The starting design is an antibody Fv modelled against a carrier domain-containing protein from the Rhizobium/Agrobacterium group. All structures and binding effects here are computed rather than measured, and may be mistaken.

Target: MRPAEREVVFSKRALAATITGIDSDDGADDMIVGLSLGEAILFVAEEAGIGASNAHVSYGESRTLSYTDCLSVYRDFGLSLKADAKS

Starting design: VH: QVQLQQSGPRLVRPSQTLSLTCAISGDSVNSKTNIWSWIRQSPSRGLEWLGRTRYSDSWRNYYAVSVKSRITVNPDTSRNQFTLQLNSVTPEDTALYYCARRLLIIRKGDEPEYWGQGTLVTVSS VL: QSALTQPASVSGSPGQSITISCTGTSSDDDILAFISWYQQHPDKAPKVLLYDTSRRPSGVSSRFSGSKSGNTASLTISGLQAEDQADYHCSSTVSPDVQVFGGGTKLTVL

Computed backbone of the complex, before any changes:
């Protein structure tokens, strides 16, 4: 993911986002709604290597972030995303 | 499994407060997986979202700009219900009022959003 | 004025397919963040047909499908039946704290 693309994702952090592809104990295809894009990136990146490796975060018209996309944004903007989530 | 039962007066005079109750069965109002909303419907404005409440570490309330100065949504954990209060009503507040539950986490087979039966409220002298 | 525009009415004959559009009034695709569609028969509460653009709750016929492209979400009803005659509403959850509705579309089955 290019630096400019990561910056655009960060600028849209307040939009509604949906997480899919998280493994659950039920084996169900769970869907997490009601989070902002920033909160969704934090959720996916901070569970790295456990159940989140197949996660996708959808937002906007048809934008989707893979697990590795979320990690890339988290690397650049993780502290800023955490500050926003606390407010 | 969740059921929403609405109650409240059907006629309210202008300048009074409109109060409606949504009683919940099959789930808890303070469950962290639920978002509780009020929506109204009128011929002139269609469906209009009014506000919501949600419990996490605390109750978080959000209201539509058009009614923000007059609206309060109150959860009541002891009665397992939530209420709508709309102050200083005018005839333009005449509408069919709905409460609704929306799931935060949607599993396969879930009903993601369920609406109450509706309460027609007329604001008139 | 609604932030989402729907046609006021559409019509079709039994067995046909029809599509109802839901277009953001801004060119920004952010208005279409989480799209839901509702069916409302006369004197009944709205019922969810689709959420997150195209996902169907259990018990909703596969004749109902959804898509999103550009600034427009679409509900398609295939194999139109008499009981499909109803009002159809789109909504978007723009952020966790904001929900908007379209003006609604009356579907008539001829």
């Amino acid at each position: 993911m290019r630096p400019a693309e990561r910056e655009v994702v960060f600028s849209k952090r307040a939009l509604a986002a949906t997480i899919t592809g998280i493994d659950s104990d039920d084996g169900a295809d769970d869907m997490i709604v009601g989070l902002s894009l920033g909160e969704a990136i934090l959720f996916v990146a901070e569970e790295a290597g456990i159940g989140a490796s197949n996660a996708h975060v959808s937002y906007g018209e048809s934008r989707t972030l893979s697990y590795t996309d979320c990690l890339s944004v988290y690397r650049d903007f993780g502290l800023s995303l955490k500050a926003d989530a606390k407010s | 499994q969740v059921q929403l039962q609405q109650s409240g007066p059907r006629l309210v005079r202008p300048s009074q407060t409109l109060s409606l109750t949504c009683a919940i069965s099959g789930d808890s109002v303070n469950s962290k997986t639920n978002i509780w909303s009020w929506i109204r419907q009128s011929p002139s404005r269609g469906l209009e979202w009014l506000g919501r409440t949600r419990y996490s570490d605390s109750w978080r309330n959000y209201y539509a700009v058009s009614v923000k100065s007059r609206i309060t949504v109150n959860p009541d954990t002891s009665r397992n219900q939530f209420t709508l209060q709309l102050n200083s009503v005018t005839p333009e507040d005449t509408a069919l009022y709905y409460c609704a539950r929306r799931l935060l986490i949607i599993r396969k087979g879930d009903e993601p959003e369920y609406w109450g039966q509706g309460t027609l409220v007329t604001v008139s002298s | 004025q609604s932030a989402l525009t729907q046609p006021a009415s559409v019509s079709g004959s039994p067995g046909q397919s029809i599509t109802i559009s839901c277009t953001g009034t801004s060119s920004d695709d952010d208005i279409l963040a989480f799209i839901s569609w509702y069916q409302q028969h006369p004197d009944k509460a709205p019922k969810v047909l689709l959420y997150d653009t195209s996902r169907r709750p259990s018990g909703v016929s596969s004749r109902f499908s959804g898509s999103k492209s550009g600034n427009t979400a679409s509900l398609t009803i295939s194999g139109l039946q008499a009981e499909d005659q109803a009002d159809y509403h789109c909504s978007s959850t723009v952020s966790p704290d904001v929900q908007v509705f379209g003006g609604g579309t009356k579907l008539t089955v001829l």

Binder residues carry H: or L: for the heavy or light chain, target residues have no prefix, and numbering is sequential along each chain. In CDR-H3, H:Leu104 and H:Ile106 form backbone hydrogen bonds with Val33 and Met31, while H:Arg107 makes a salt bridge with Asp30. The light chain surrounds Met31, pairs backbones with Ala16 and reaches Glu61. Each mutant is built on the current lead, the best design so far.

H:Arg60 has no stable target contact, and L:Ser95 grazes Ala14 and Ala16. How do H:R60I and L:S95G together affect affinity?

Predicted affinity increases, and this mutant becomes the current lead. H:Ile60 brushes Glu39 and Ala85, and L:Gly95 brushes Ala16. The gain may be indirect: H:Arg52 and H:Arg102 now bond to the backbones of Gly34 and Val33, and H:Arg54 meets Leu35.

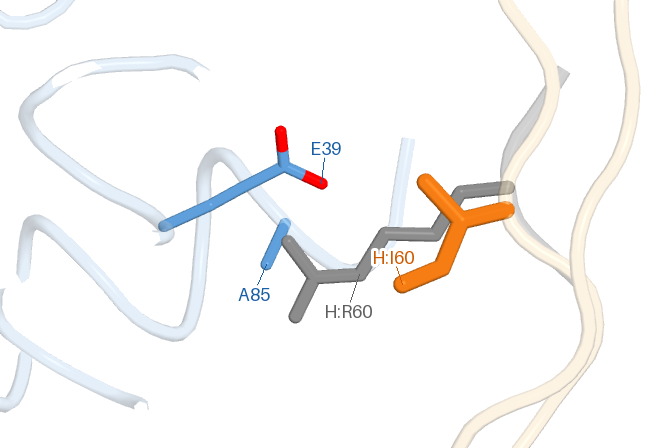
H:R60I near Glu39 and Ala85, with the old binder overlaid on the new pose, the old side chain gray, the new orange and target residues blue. Each close-up shows one of several predicted models, with close polar atoms joined by dashes; a bond that most other predictions lack is treated as absent in the text.

With L:Gly95 only skimming Ala16, does the L:G95S mutant bind less well than the current lead?

No, it is predicted to bind far better and takes over. The restored serine rests against Leu15 and probably steadies CDR-L3. H:R60I, now the only difference from the start, therefore helps on its own.

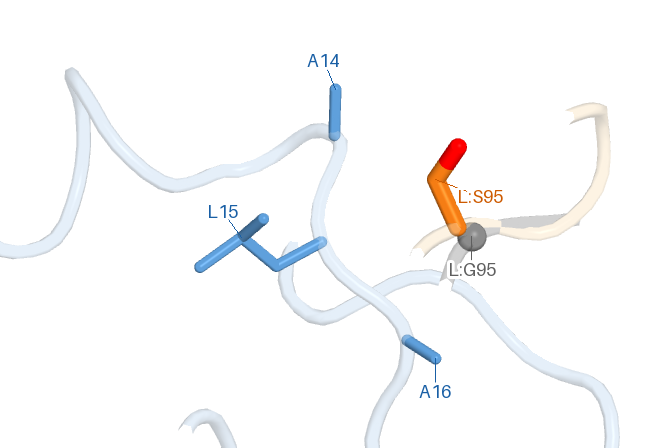
L:G95S beside Ala14, Leu15 and Ala16.

H:Arg52 bonds to the Gly34 backbone, and H:Ile105 lies against Ile32. In short, what is expected of H:R52T with H:I105M?

They are expected to diminish binding greatly. Methionine still meets Ile32, but threonine loses the target, making the missing arginine bond the likelier cause. H:Ile35 also leaves Gly34, and H:Tyr62 loses its bond to Glu39.

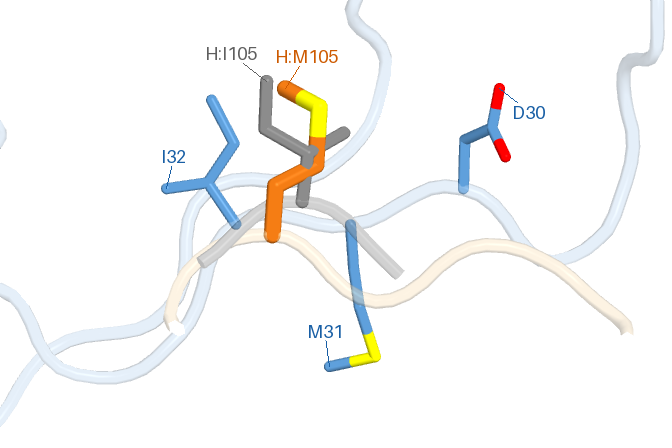
H:I105M beside Asp30, Met31 and Ile32.

Should I prioritize H:I106K, given that the isoleucine bonds to Met31 and covers Val33?

No, predicted binding falls. The backbone bond survives, but Val33 contact goes, as does the packing of H:Arg107 against Asp30. A branched hydrophobic side chain seems to suit Val33 better than a flexible, charged one.

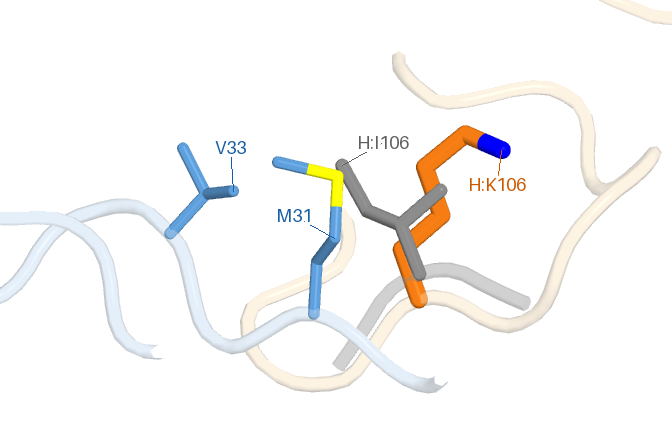
H:I106K beside Met31 and Val33.

H:Ile60 grazes Glu39, while L:Phe34 leans on Thr18 and Val33. What do H:I60R and L:F34H do to affinity?

Computed affinity drops sharply. Arginine bonds to the Ala85 backbone, and histidine bonds to Thr18 and meets Ala16 and Ala17, but leaves Val33. These gains apparently cannot offset the losses, which include the H:Ile35 and H:Arg52 contacts with Gly34 and that of L:Ser95 with Leu15.

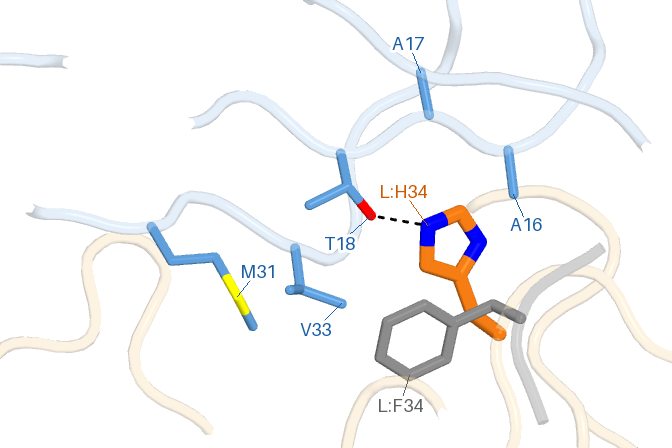
L:F34H among Ala16, Ala17, Thr18 and Val33.

H:Ser56 only just reaches Glu47. Does the H:S56Y mutant bind less well than the current lead?

Yes, it is modelled to bind less well. Tyrosine lies against Glu47 and hydrogen-bonds to it, so the contacts do not explain the decline.

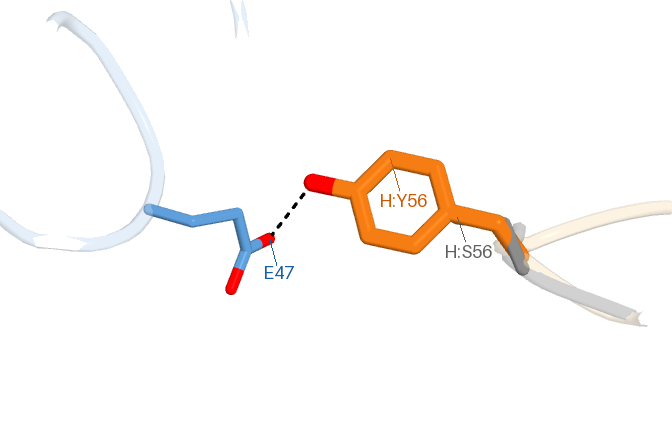
H:S56Y beside Glu47.

H:Lys32 makes no lasting contact, and H:Ile60 brushes Glu39. What is the expected effect of H:K32R with H:I60R?

Binding is expected to be much weaker. H:Arg32 stays unengaged, while H:Arg60 forms a salt bridge with Glu39. H:Arg52 again loses Gly34, suggesting that another arginine unsettles the already positive CDR-H2.

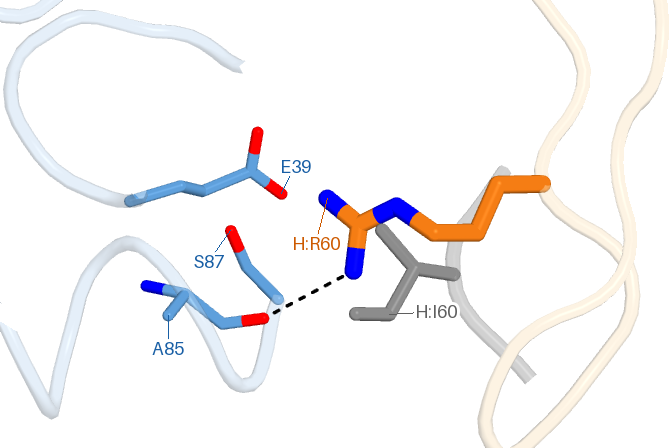
H:I60R near Glu39, Ala85 and Ser87.

H:Arg54 forms a salt bridge with Glu39, and H:Leu104 touches Ile32 and Leu35 while bonding to Val33. Is H:R54F with H:L104M worth prioritizing?

No, modelled binding falls. Phenylalanine finds no stable partner, methionine keeps only the backbone bond, and H:Ile35 and H:Arg52 release Gly34. Losing the charge pair plausibly contributes, though the edits are not separated.

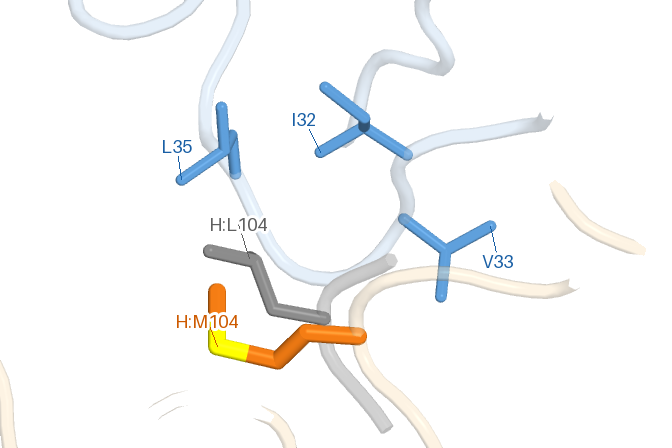
H:L104M beside Ile32, Val33 and Leu35.

H:Leu104 has those same contacts, and L:Thr93 skims Ala16. How does affinity respond to H:L104M with L:T93E?

Predicted affinity increases, and both edits enter the current lead. Methionine here keeps Ile32, Leu35 and the Val33 bond, while glutamate settles against Ala16. Its longer reach may help, but either edit could be responsible.

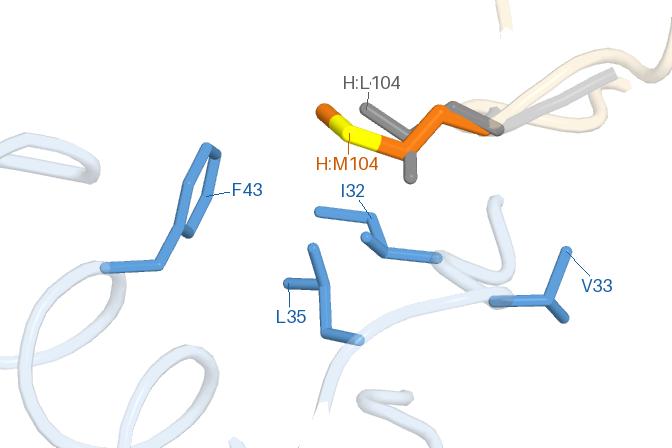
H:L104M among Ile32, Val33, Leu35 and Phe43.

H:Ile60 lightly touches Glu39 and Ala85, and L:Glu93 rests on Ala16. Does a mutant with H:I60K and L:E93T bind less well?

Yes, according to the prediction. Lysine bonds to the Ala85 backbone, and threonine scarcely reaches Ala16. New light-chain bonds to Glu61 seem not to compensate for H:Ile35 leaving Gly34 and H:Tyr62 losing its Glu39 bond.

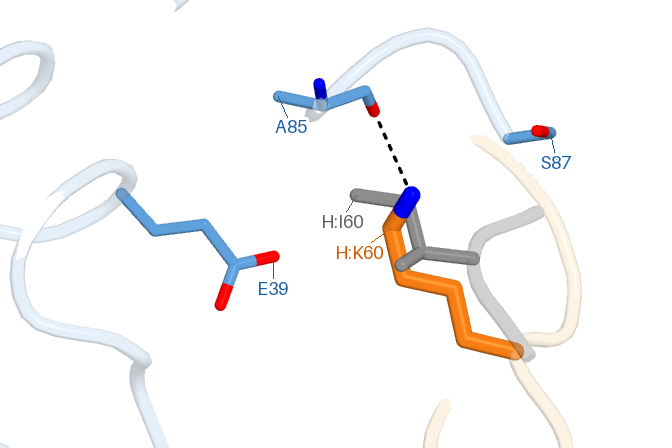
H:I60K near Glu39, Ala85 and Ser87.

Briefly, what should I expect from L:P96R, where the proline sits against Ser36?

It is expected to have essentially no effect. Arginine keeps Ser36, pairs backbones with Ala14 and forms a salt bridge with Asp84. The cost of giving up proline's rigidity may cancel those gains.

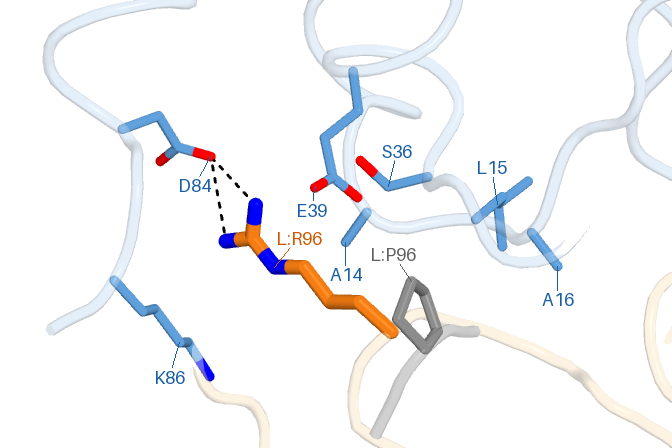
L:P96R among Ala14, Ser36 and Asp84.

L:Asp52 lies against Met31. Should L:D52H be a priority?

There is no particular reason, as predicted binding is about the same. Histidine also meets Met31, which probably needs no charged partner. Contacts from H:Met104 to Leu35 and L:Phe34 to Thr18 lapse without evident cost.

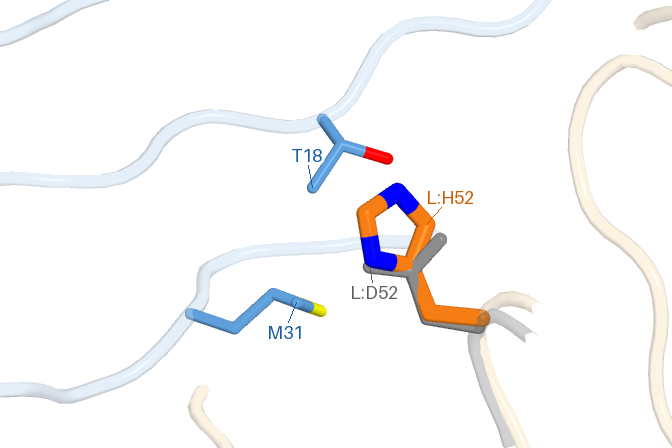
L:D52H beside Thr18 and Met31.

H:Arg102 grazes Val33 and Gly34, while H:Met104 touches Ile32 and Leu35 and bonds to Val33. How do H:R102K and H:M104K affect affinity?

Computed affinity decreases. H:Lys104 keeps methionine's contacts, but H:Lys102 disengages, and H:Ile35 and H:Arg52 lose Gly34. That loss, or a charge among hydrophobic residues, may outweigh new light-chain links to Lys12 and Glu61.

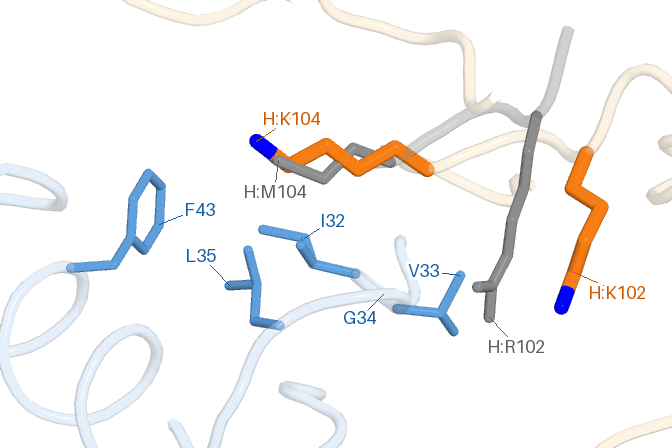
H:M104K and H:R102K near Ile32, Val33, Gly34 and Leu35.

H:Ile60 brushes Glu39 and Ala85, and H:Met104 engages Ile32, Val33 and Leu35. Do H:I60R and H:M104L together weaken binding?

Yes, predicted binding is far weaker. Leucine retains those contacts and adds Gly34, while arginine pairs with Glu39 and meets Ala85. H:Arg52 loses its Gly34 bond, as in the earlier H:I60R mutants, which points toward the arginine.

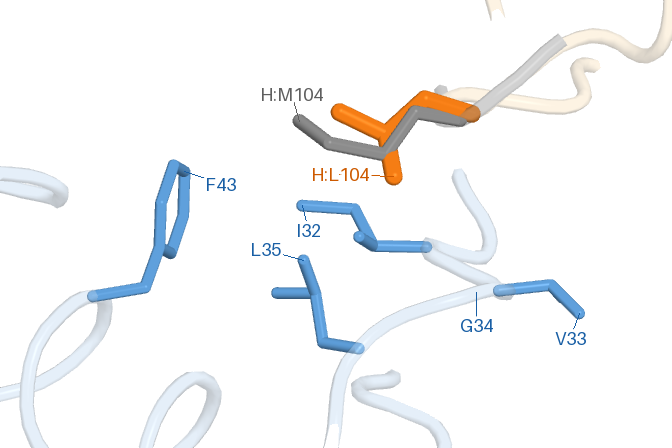
H:M104L among Ile32, Val33, Gly34 and Leu35.

L:Asp29 forms a salt bridge with Arg63 but presses against the like-charged Glu61. What effect is expected from L:D29S?

No appreciable change is expected. Serine still touches Glu61, and shedding the repulsion probably balances losing the salt bridge.

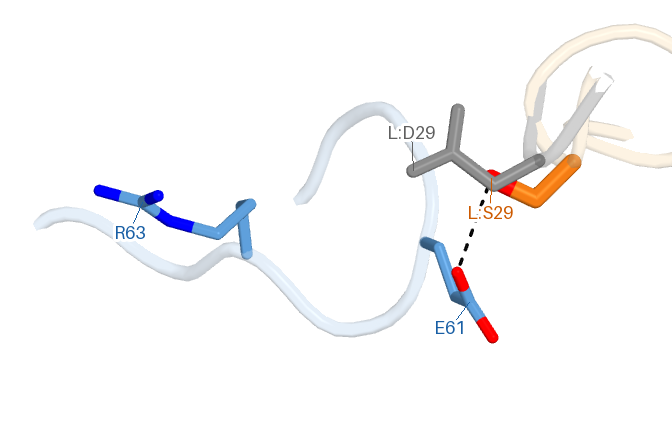
L:D29S beside Glu61 and Arg63.

H:Met104 engages Ile32, Val33 and Leu35, while L:Asp30 touches Leu15 and pairs with Arg63. Should I prioritize H:M104I with L:D30I?

Not especially, since modelled binding hardly moves. H:Ile104 keeps only the Val33 backbone bond, and L:Ile30 has no stable partner. The contacts do not explain why these losses are tolerated.

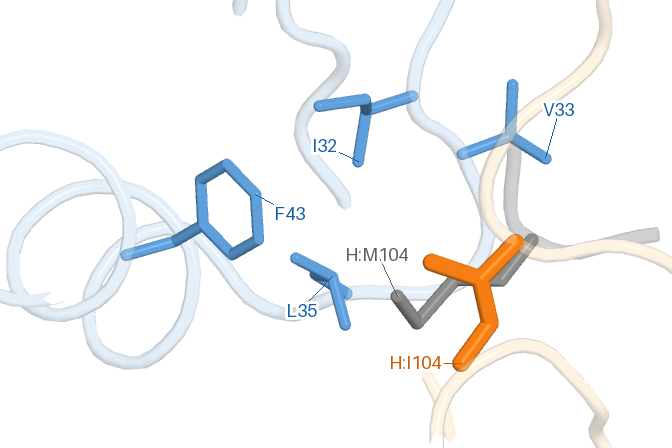
H:M104I among Ile32, Val33, Leu35 and Phe43.

With L:Ser95 resting against Leu15, what does L:S95V do to affinity?

Predicted affinity decreases steeply. Valine meets Ala14 instead. The light chain gains contacts with Lys12, Ala16 and Glu61, but H:Ile35 and H:Arg52 lose Gly34, and H:Tyr62 loses its Glu39 bond. The branched side chain may tilt the binder.

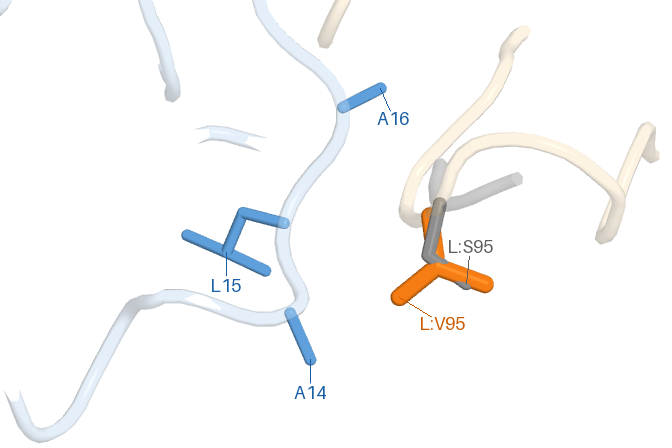
L:S95V beside Ala14, Leu15 and Ala16.

Besides their backbone bonds, H:Met104 touches Ile32 and Leu35, and H:Ile106 covers Val33. Does the mutant with H:M104L and H:I106A bind less well than the current lead?

Yes, it is computed to bind far less well. Leucine preserves methionine's contacts, whereas alanine keeps the Met31 bond but cannot reach Val33. This echoes H:I106K and suggests that covering Val33 matters, although H:M104L may contribute.

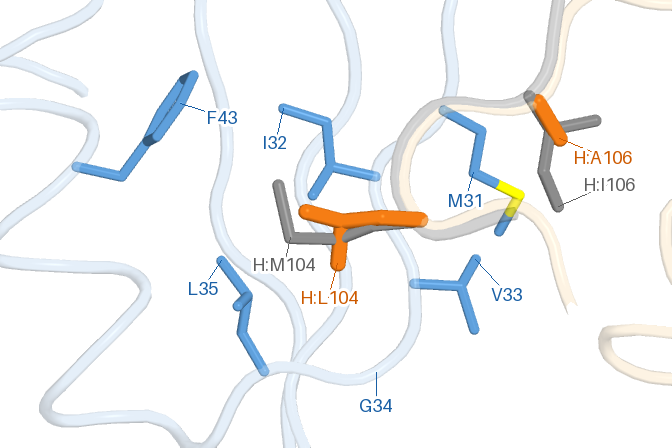
H:M104L and H:I106A near Met31, Ile32, Val33 and Leu35.

The best design overall carries H:R60I, H:L104M and L:T93E. It is predicted to bind far better than the start, with a confidently modelled interface.

Final design: VH: QVQLQQSGPRLVRPSQTLSLTCAISGDSVNSKTNIWSWIRQSPSRGLEWLGRTRYSDSWINYYAVSVKSRITVNPDTSRNQFTLQLNSVTPEDTALYYCARRLMIIRKGDEPEYWGQGTLVTVSS VL: QSALTQPASVSGSPGQSITISCTGTSSDDDILAFISWYQQHPDKAPKVLLYDTSRRPSGVSSRFSGSKSGNTASLTISGLQAEDQADYHCSSEVSPDVQVFGGGTKLTVL

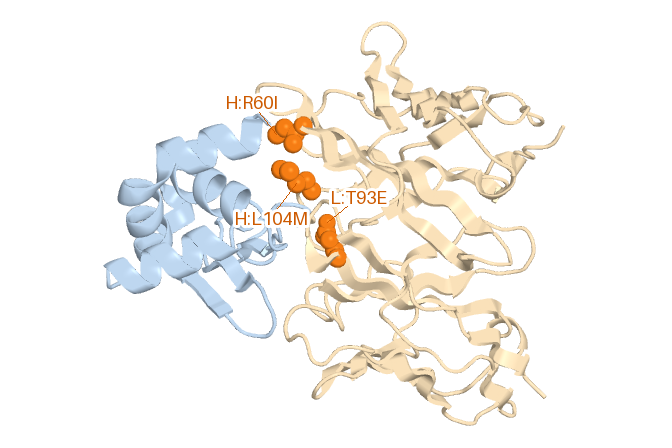
The final complex, with the target pale blue, the binder pale orange and the side chains changed by H:R60I, H:L104M and L:T93E as orange spheres.

What, then, does this target want from a binder?

The predictions favor CDR-H3 backbone pairing with Met31 and Val33, supported by hydrophobic side chains: isoleucine at H:106 and, less strictly, methionine at H:104. They favor keeping H:Arg52 and H:Ile35 on Gly34, contacts that many weaker mutants lose, with H:Arg54 and H:Tyr62 on Glu39 and L:Phe34 on Val33. At H:60 they prefer isoleucine despite its slight contact. In CDR-L3 they strongly prefer serine at L:95 to glycine or valine, and favor L:Glu93 in combination with H:Met104.

They argue against positive charge at H:60 or H:106, probably also at H:104, and against tyrosine at H:56, while L:29, L:52 and L:96 tolerate the edits tried. Extra hydrogen bonds or salt bridges do not reliably improve predicted binding, especially when the hold on Val33 and Gly34 loosens.